Biochemist: The target is a tetratricopeptide repeat protein from Enterobacteriaceae, or possibly one domain of it: YGQGVTQSYRQAKDWFEKAAEKGHVDAQYNLGVIYEHGEGVSQNYQQAKAWYEKAASQNDAQAQFELGVMNELGQGESIDLKQ

The starting minibinder is: MSFIKDIFEKYEDIFDKLNEIYDKAKEKYGEEDVDAIKEILAIFLAKLLKTKLKKDKEEFLDKMEEYIVKALNNPDKEKVIKEAEEEVENQ

Structure prediction before any mutation:
């Protein structure tokens, strides 16, 4: 089964969710990474993008970079020809 | 390989220590103290994962424990949490 690492991911995710809701930018970025890669949760590009956007709005350069890459690859959005 | 998987393997002993601190805190302290400890743990861990620890791991743990002790001894948890947040932002 999911090795001891999977349990560690869930614990980290739980701790980050509380901090991220309070606006801690590093926790918001790390939730973005967790959902982008699907570690301990189902992969979800929309959730990843939402958390990265919150971190980027606080000027987090790593989140801004990840959003740029996701937008270039079309991840986390329905295809929208109006863009 | 996943970024988070590599970090969890590299810093497994840190994660084990954080869980032990949290579990012991839940047995010993009231909900307000435990919530403050949990938030300090999250602040330090989030910085560690994001920046891949540039400095001594022992200095990182010592600083985190310093803020946990401050939170247990200070009724103004929000002040201590703000100080912890400023500490990691200056890393």

Structural biologist: Every structure and outcome here is computed, and none is measured.

Biochemist: What do I4L, A46G and L49F do in the first trial?

Structural biologist: The variant is about level by the score, so the starting design remains the parent. Binder Leu4 adds a contact with target Glu39. Binder Gly46 gives up alanine's packing against target Phe16, Asp26 and Ala27, while binder Phe49 reaches target Asn30. Gains and losses may cancel.

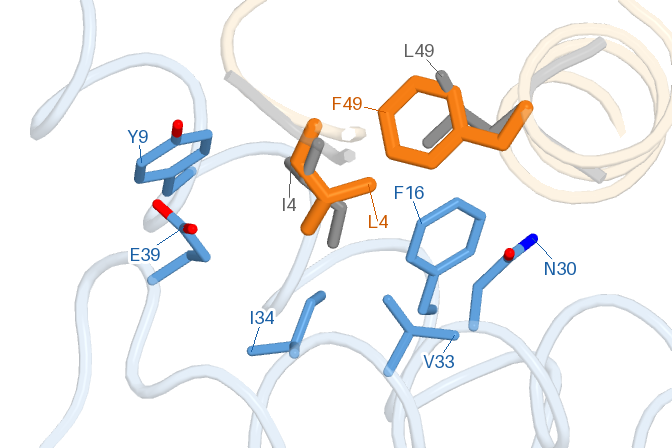
I4L and L49F near target Tyr9, Phe16, Asn30 and Glu39, with old side chains gray, new ones orange and target residues blue. Each close-up shows one of several predicted models, with close polar atoms joined by dashes; the text follows the consensus of the predictions, so the two can differ.

Biochemist: What about F8Y, L45M and K50E?

Structural biologist: They underperform badly in silico, leaving no reliable pose to inspect. The parent's Lys50 forms salt bridges with target Asp26 and Asp60, so glutamate would plausibly be repelled, though the other mutations could contribute.

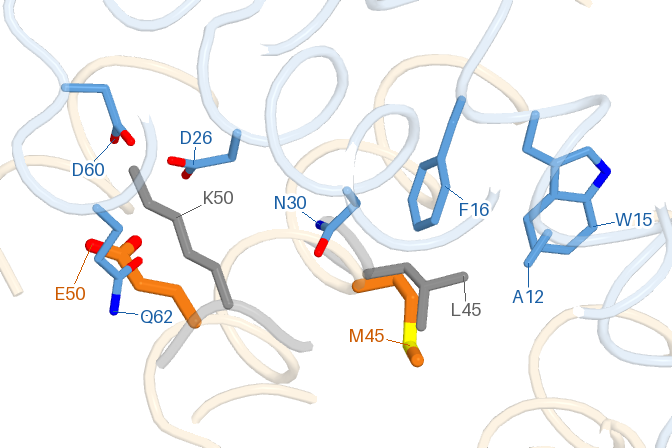
K50E and L45M laid onto the parent's pose, near target Trp15, Phe16, Asp26 and Asp60.

Biochemist: And I4L with K70E and E89Q?

Structural biologist: This variant is predicted to bind more tightly and becomes the parent. On binder helix 4, Gln89 gains a hydrogen bond to target Asp26; a neutral amide probably suits that acidic neighbor better than glutamate does. Binder Leu4 trades target Tyr9 and Val33 for Glu39, and binder position 70 makes no lasting contact. No mutation can take sole credit.

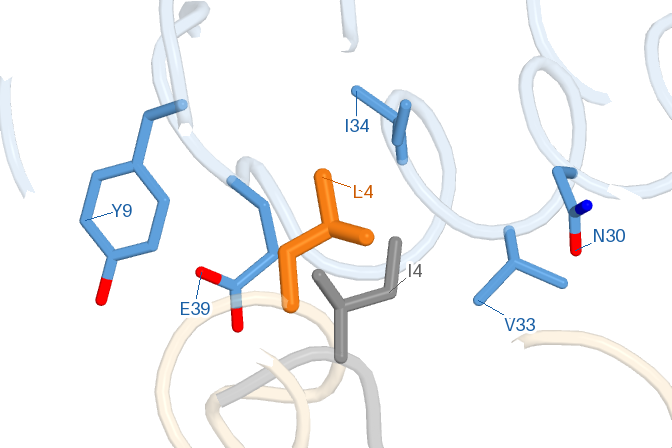
I4L among target Tyr9, Val33, Ile34 and Glu39.

Biochemist: How do D6K, L18A and K38M fare?

Structural biologist: They outperform the parent in silico and are carried forward. On binder helix 2, Met38 gives up lysine's salt bridge to target Asp14 but lies against target Trp15 and Lys18, where a flexible nonpolar chain may fit well. Binder Ala18 still touches that tryptophan, and position 6 stays off the interface. Binder Phe15 and Asp16 gain contacts with target Ala12 and Ser8, respectively.

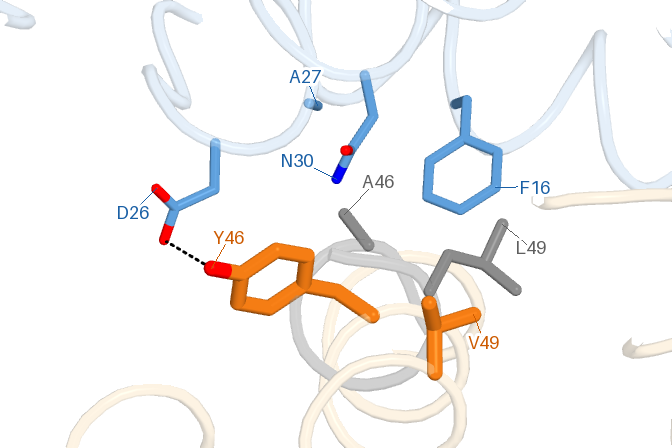
A46Y and L49V near target Phe16, Asp26, Ala27 and Asn30.



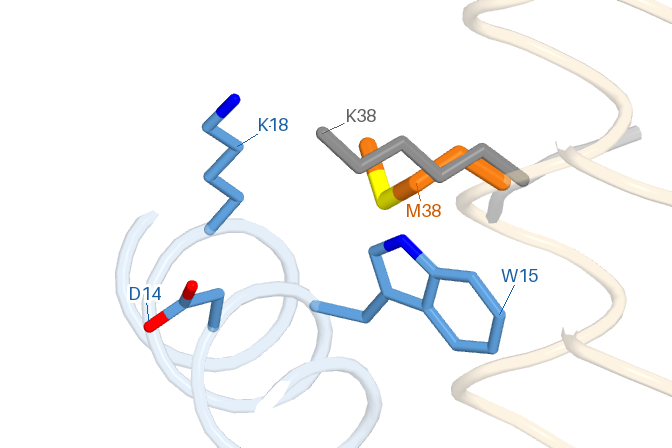
K38M beside target Asp14, Trp15 and Lys18.

Biochemist: And F8L, A46Y and L49V, tried just before that set, on the preceding parent?

Structural biologist: That variant is far inferior by the score and is dropped, with no trustworthy pose. Its parent's Ala46 nestles against target Phe16, Asp26 and Ala27, probably leaving too little room for tyrosine. The other mutations shrink hydrophobic side chains that touch the target.

Biochemist: Back on the parent carrying Met38, what comes of E9K, K52N and E85Y?

Structural biologist: The result is superior by the score and becomes the parent. Binder Glu85 hydrogen-bonds to target His24, whereas Tyr85 rests against that histidine and hydrogen-bonds to the backbone of target Val25. A ring with a polar tip seems suited to doing both. Binder Lys9 only grazes target Val5, and the binder's loop residue Asn52 makes no stable contact, but the individual effects are not separated.

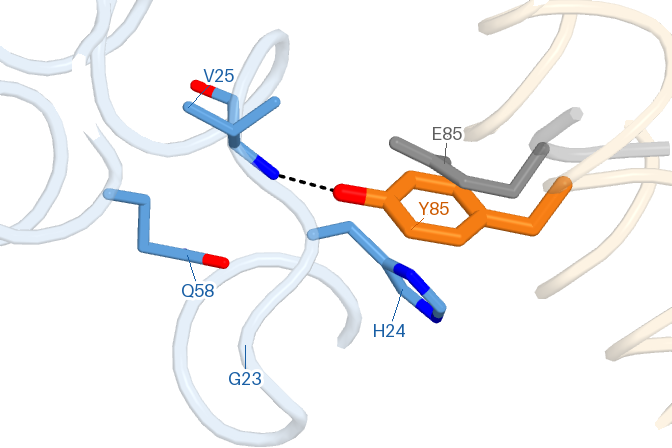
E85Y beside target Gly23, His24, Val25 and Gln58.

Biochemist: What about S2T, F8I and L49I?

Structural biologist: Predicted binding is much weaker, so the parent stays. Binder Ile8 keeps target Val5 and Tyr9 but loses Ser8, and binder Thr2 loses target His37. Binder Ile49 still meets target Phe16. Isoleucine may cover the surface at position 8 less well than a flat ring.

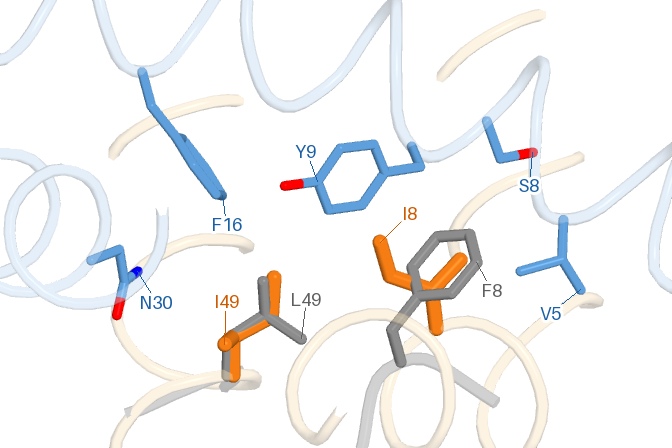
F8I and L49I with target Val5, Ser8, Tyr9 and Phe16.

Biochemist: And A18R, N19M and L49T?

Structural biologist: They underperform heavily in silico and are dropped. Binder Arg18 scarcely reaches target Trp15. Binder Met19 touches target Gln7 and Gln11 but loses asparagine's hydrogen bond to Ser8, and binder Thr49 leaves target Phe16 for Asn30. Poorer nonpolar cover of both aromatic residues may be costly.

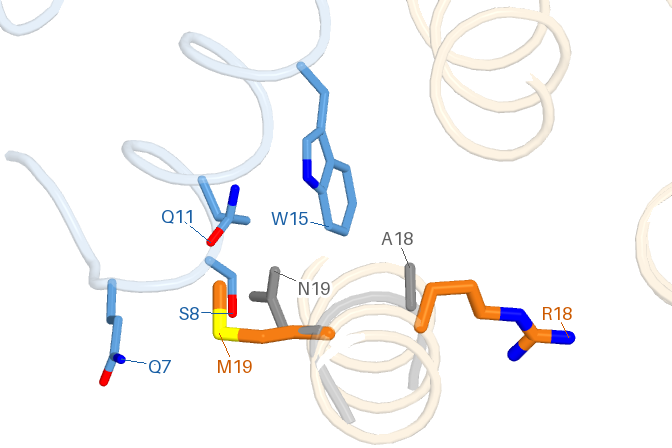
N19M and A18R near target Gln7, Ser8, Gln11 and Trp15.

Biochemist: How does the trial of F8Y, E39R and L49V go?

Structural biologist: The variant is greatly inferior by the score and cannot be placed reliably. The parent, which stays, uses Glu39 for a salt bridge to target Lys22 and a hydrogen bond to target His24. Arginine would put like charges together, which is one plausible cause.

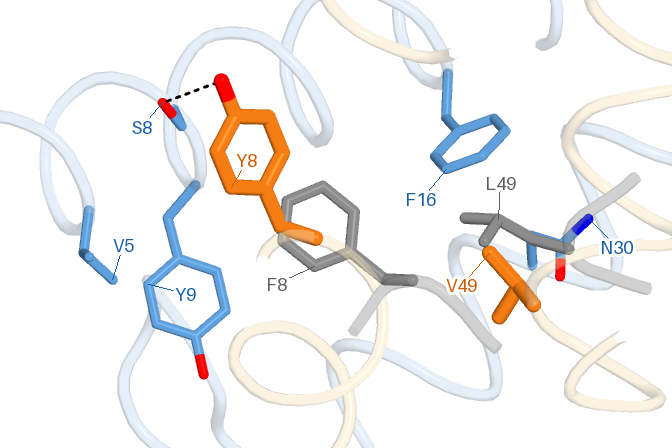
F8Y and L49V near target Val5, Tyr9 and Phe16.

Biochemist: What do A18M, M38V and A46Q do?

Structural biologist: This design is predicted to bind far more weakly and is set aside. Binder positions 18 and 38 keep their partners. Binder Gln46 hydrogen-bonds to target Asp26 but loses Phe16, Ala27 and the backbone hydrogen bond to Asn30, again suggesting room for only a small residue.

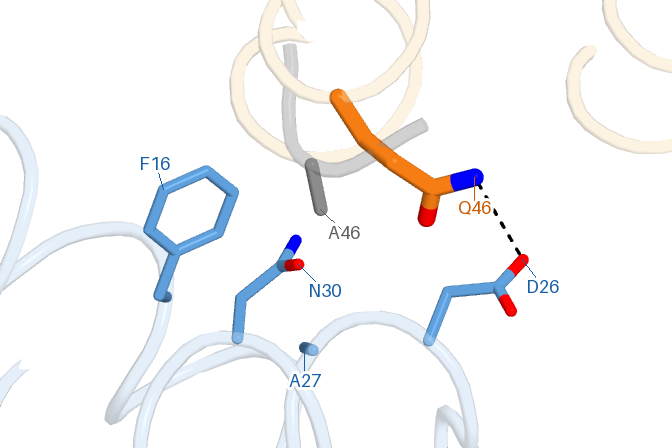
A46Q among target Phe16, Asp26, Ala27 and Asn30.

Biochemist: And E12N, D16E and Q89F?

Structural biologist: By the score they are far inferior, and none is kept. Binder Asn12 still touches target Val5, but binder positions 16 and 89 lose their hydrogen bonds to target Ser8 and Asp26. Glutamate may be too long for the first, and phenylalanine has no polar group for the second.

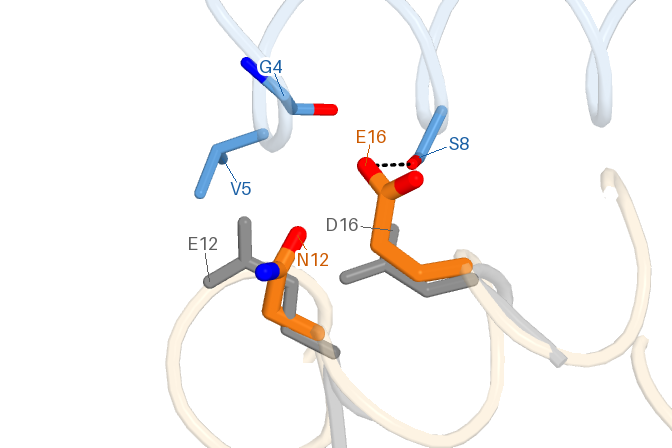
E12N and D16E near target Gly4, Val5 and Ser8.

Biochemist: What happens with K5P, E12Q and L45V?

Structural biologist: The variant underperforms by a wide margin in silico, so the parent holds. Binder Pro5 adds target Tyr9 and binder Val45 keeps target Trp15 and Phe16, but binder Gln12 only brushes target Val5. Binder Ser2 loses its hydrogen bonds to target Glu39, perhaps because proline reshapes the start of helix 1.

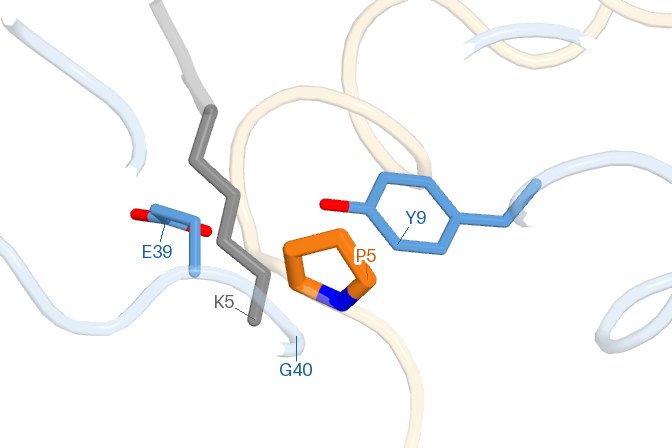
K5P near target Tyr9, Glu39 and Gly40, with the parent laid onto the new pose.

Biochemist: What about Y22V, L41W and K47S?

Structural biologist: Much weaker binding is predicted, and they are discarded. Binder Val22 loses tyrosine's contact with target Trp15, although binder Trp41 still meets that ring. Binder Ser47 loses lysine's salt bridge to target Asp26. Both shortened side chains probably lack the necessary reach.

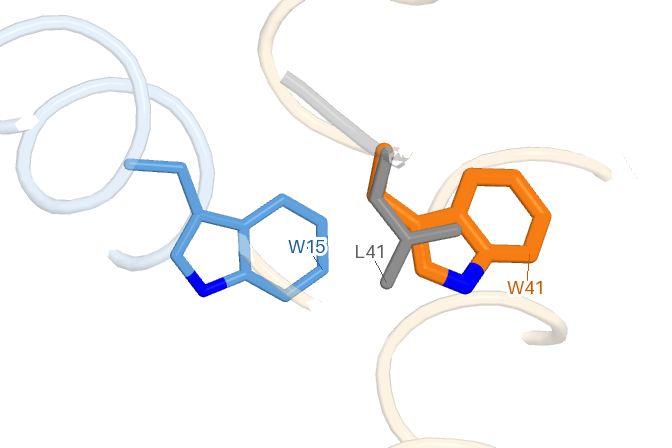
L41W beside target Trp15.

Biochemist: And E12D, E39S and L49I?

Structural biologist: The parent is far superior by the score and stays. Binder Ser39 hydrogen-bonds to target Lys22 but forfeits the salt bridge and the contacts with target His24. Binder Asp12 loses target Val5, while binder Ile49 adds target Asn30. As with arginine, removing the acid at binder position 39 may hurt.

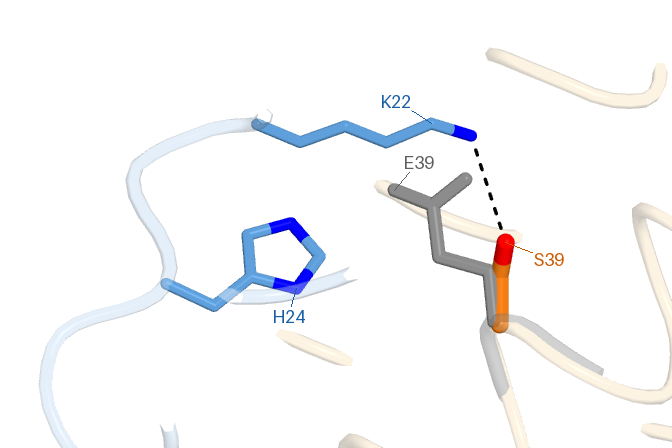
E39S beside target Lys22 and His24.

Biochemist: How do K9E, E12D and E78L fare?

Structural biologist: In silico they underperform severely and are dropped. Binder Asp12 again loses target Val5, and binder positions 9 and 78 lose glancing contacts with target Val5 and Lys22. These small local changes do not readily explain so large a fall.

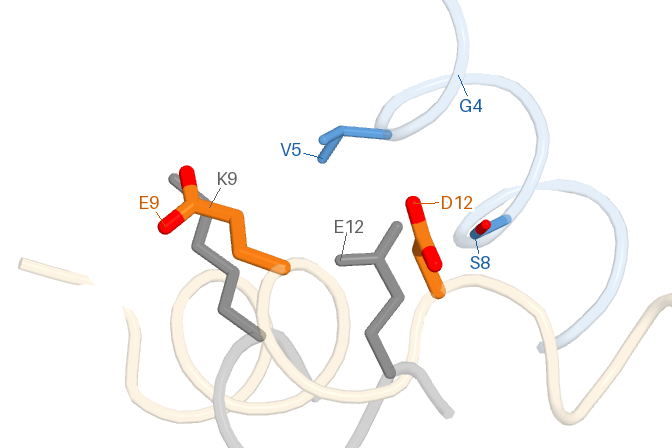
E12D and K9E near target Gly4, Val5 and Ser8.

Biochemist: What comes of F8L, L41F and Y85F?

Structural biologist: The variant is predicted to bind much more weakly, leaving the parent in place. Binder Leu8 retains only target Tyr9, while binder Phe41 still meets target Trp15. Lacking the hydroxyl, binder Phe85 touches target Val25 without the hydrogen bond and loses His24. Either position 8 or 85 could account for much of the loss.

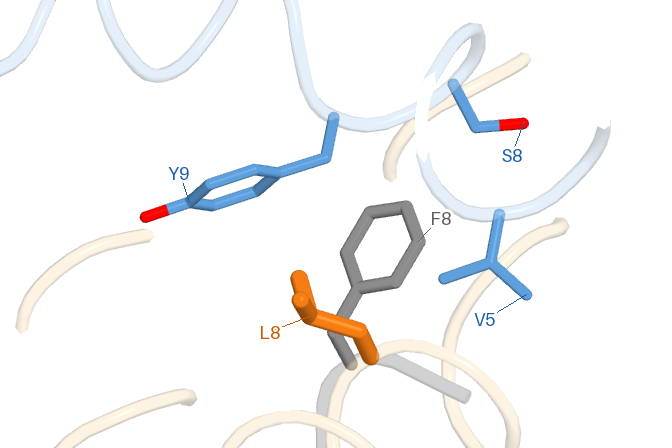
F8L beside target Val5, Ser8 and Tyr9.

Biochemist: And F8S, Y22K and K47E?

Structural biologist: They are far inferior by the score and are rejected, with no dependable pose. The binder gives up rings that cover target Tyr9 and Trp15 in the parent, and an acid replaces a lysine paired with target Asp26. Lost packing and repulsion are both plausible.

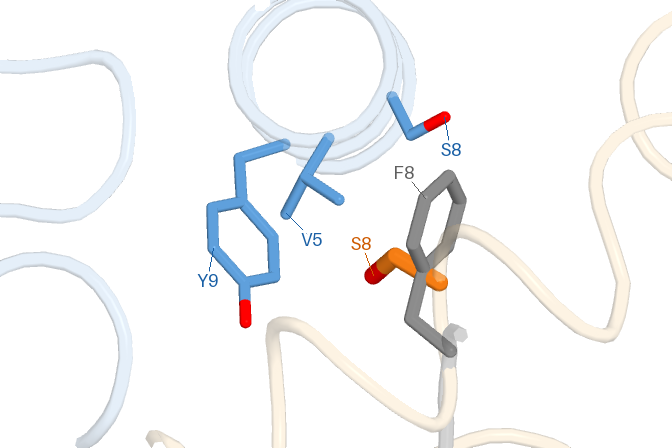
F8S near target Val5, Ser8 and Tyr9.

Biochemist: Which design is best overall?

Structural biologist: The one carrying I4L, D6K, E9K, L18A, K38M, K52N, K70E, E85Y and E89Q. It has a confidently modelled interface and is predicted to bind far more tightly than the start: MSFLKKIFKKYEDIFDKANEIYDKAKEKYGEEDVDAIMEILAIFLAKLLKTNLKKDKEEFLDKMEEYIVEALNNPDKEKVIKEAYEEVQNQ

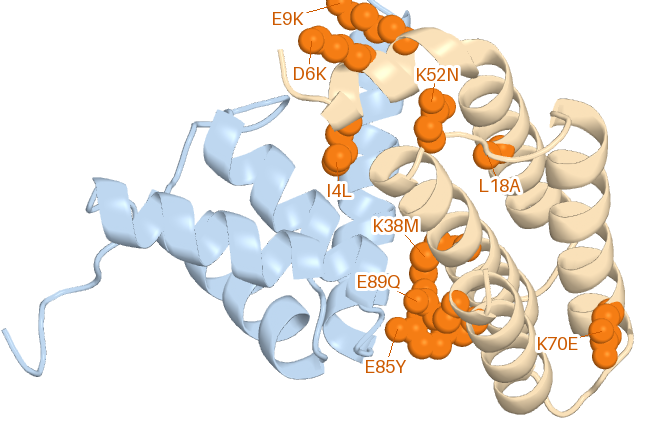
The final complex, with the target pale blue, the binder pale orange and side chains that differ from the start as orange spheres.

Biochemist: What does this target want from a binder?

Structural biologist: The predictions favor nonpolar cover for target Trp15 and Phe16, supplied by binder Ala18, Tyr22, Met38, Leu41, Ala42, Leu45 and Leu49, with a small residue at 46. They also favor binder Phe8 against target Val5, Ser8 and Tyr9.

Around that core, they favor complementary polar groups: binder Lys47, Lys50 and Gln89 at target Asp26, binder Glu39 at target Lys22 and His24, binder Asp16 and Asn19 at target Ser8, and binder Tyr85 at the backbone of target Val25.

On the binder, they argue against replacing Phe8 or Glu12, adding bulk at 46, placing beta-branched residues at 49, or reversing the charge at 39, 47 or 50. Because the mutations come in groups, each of these preferences remains an inference.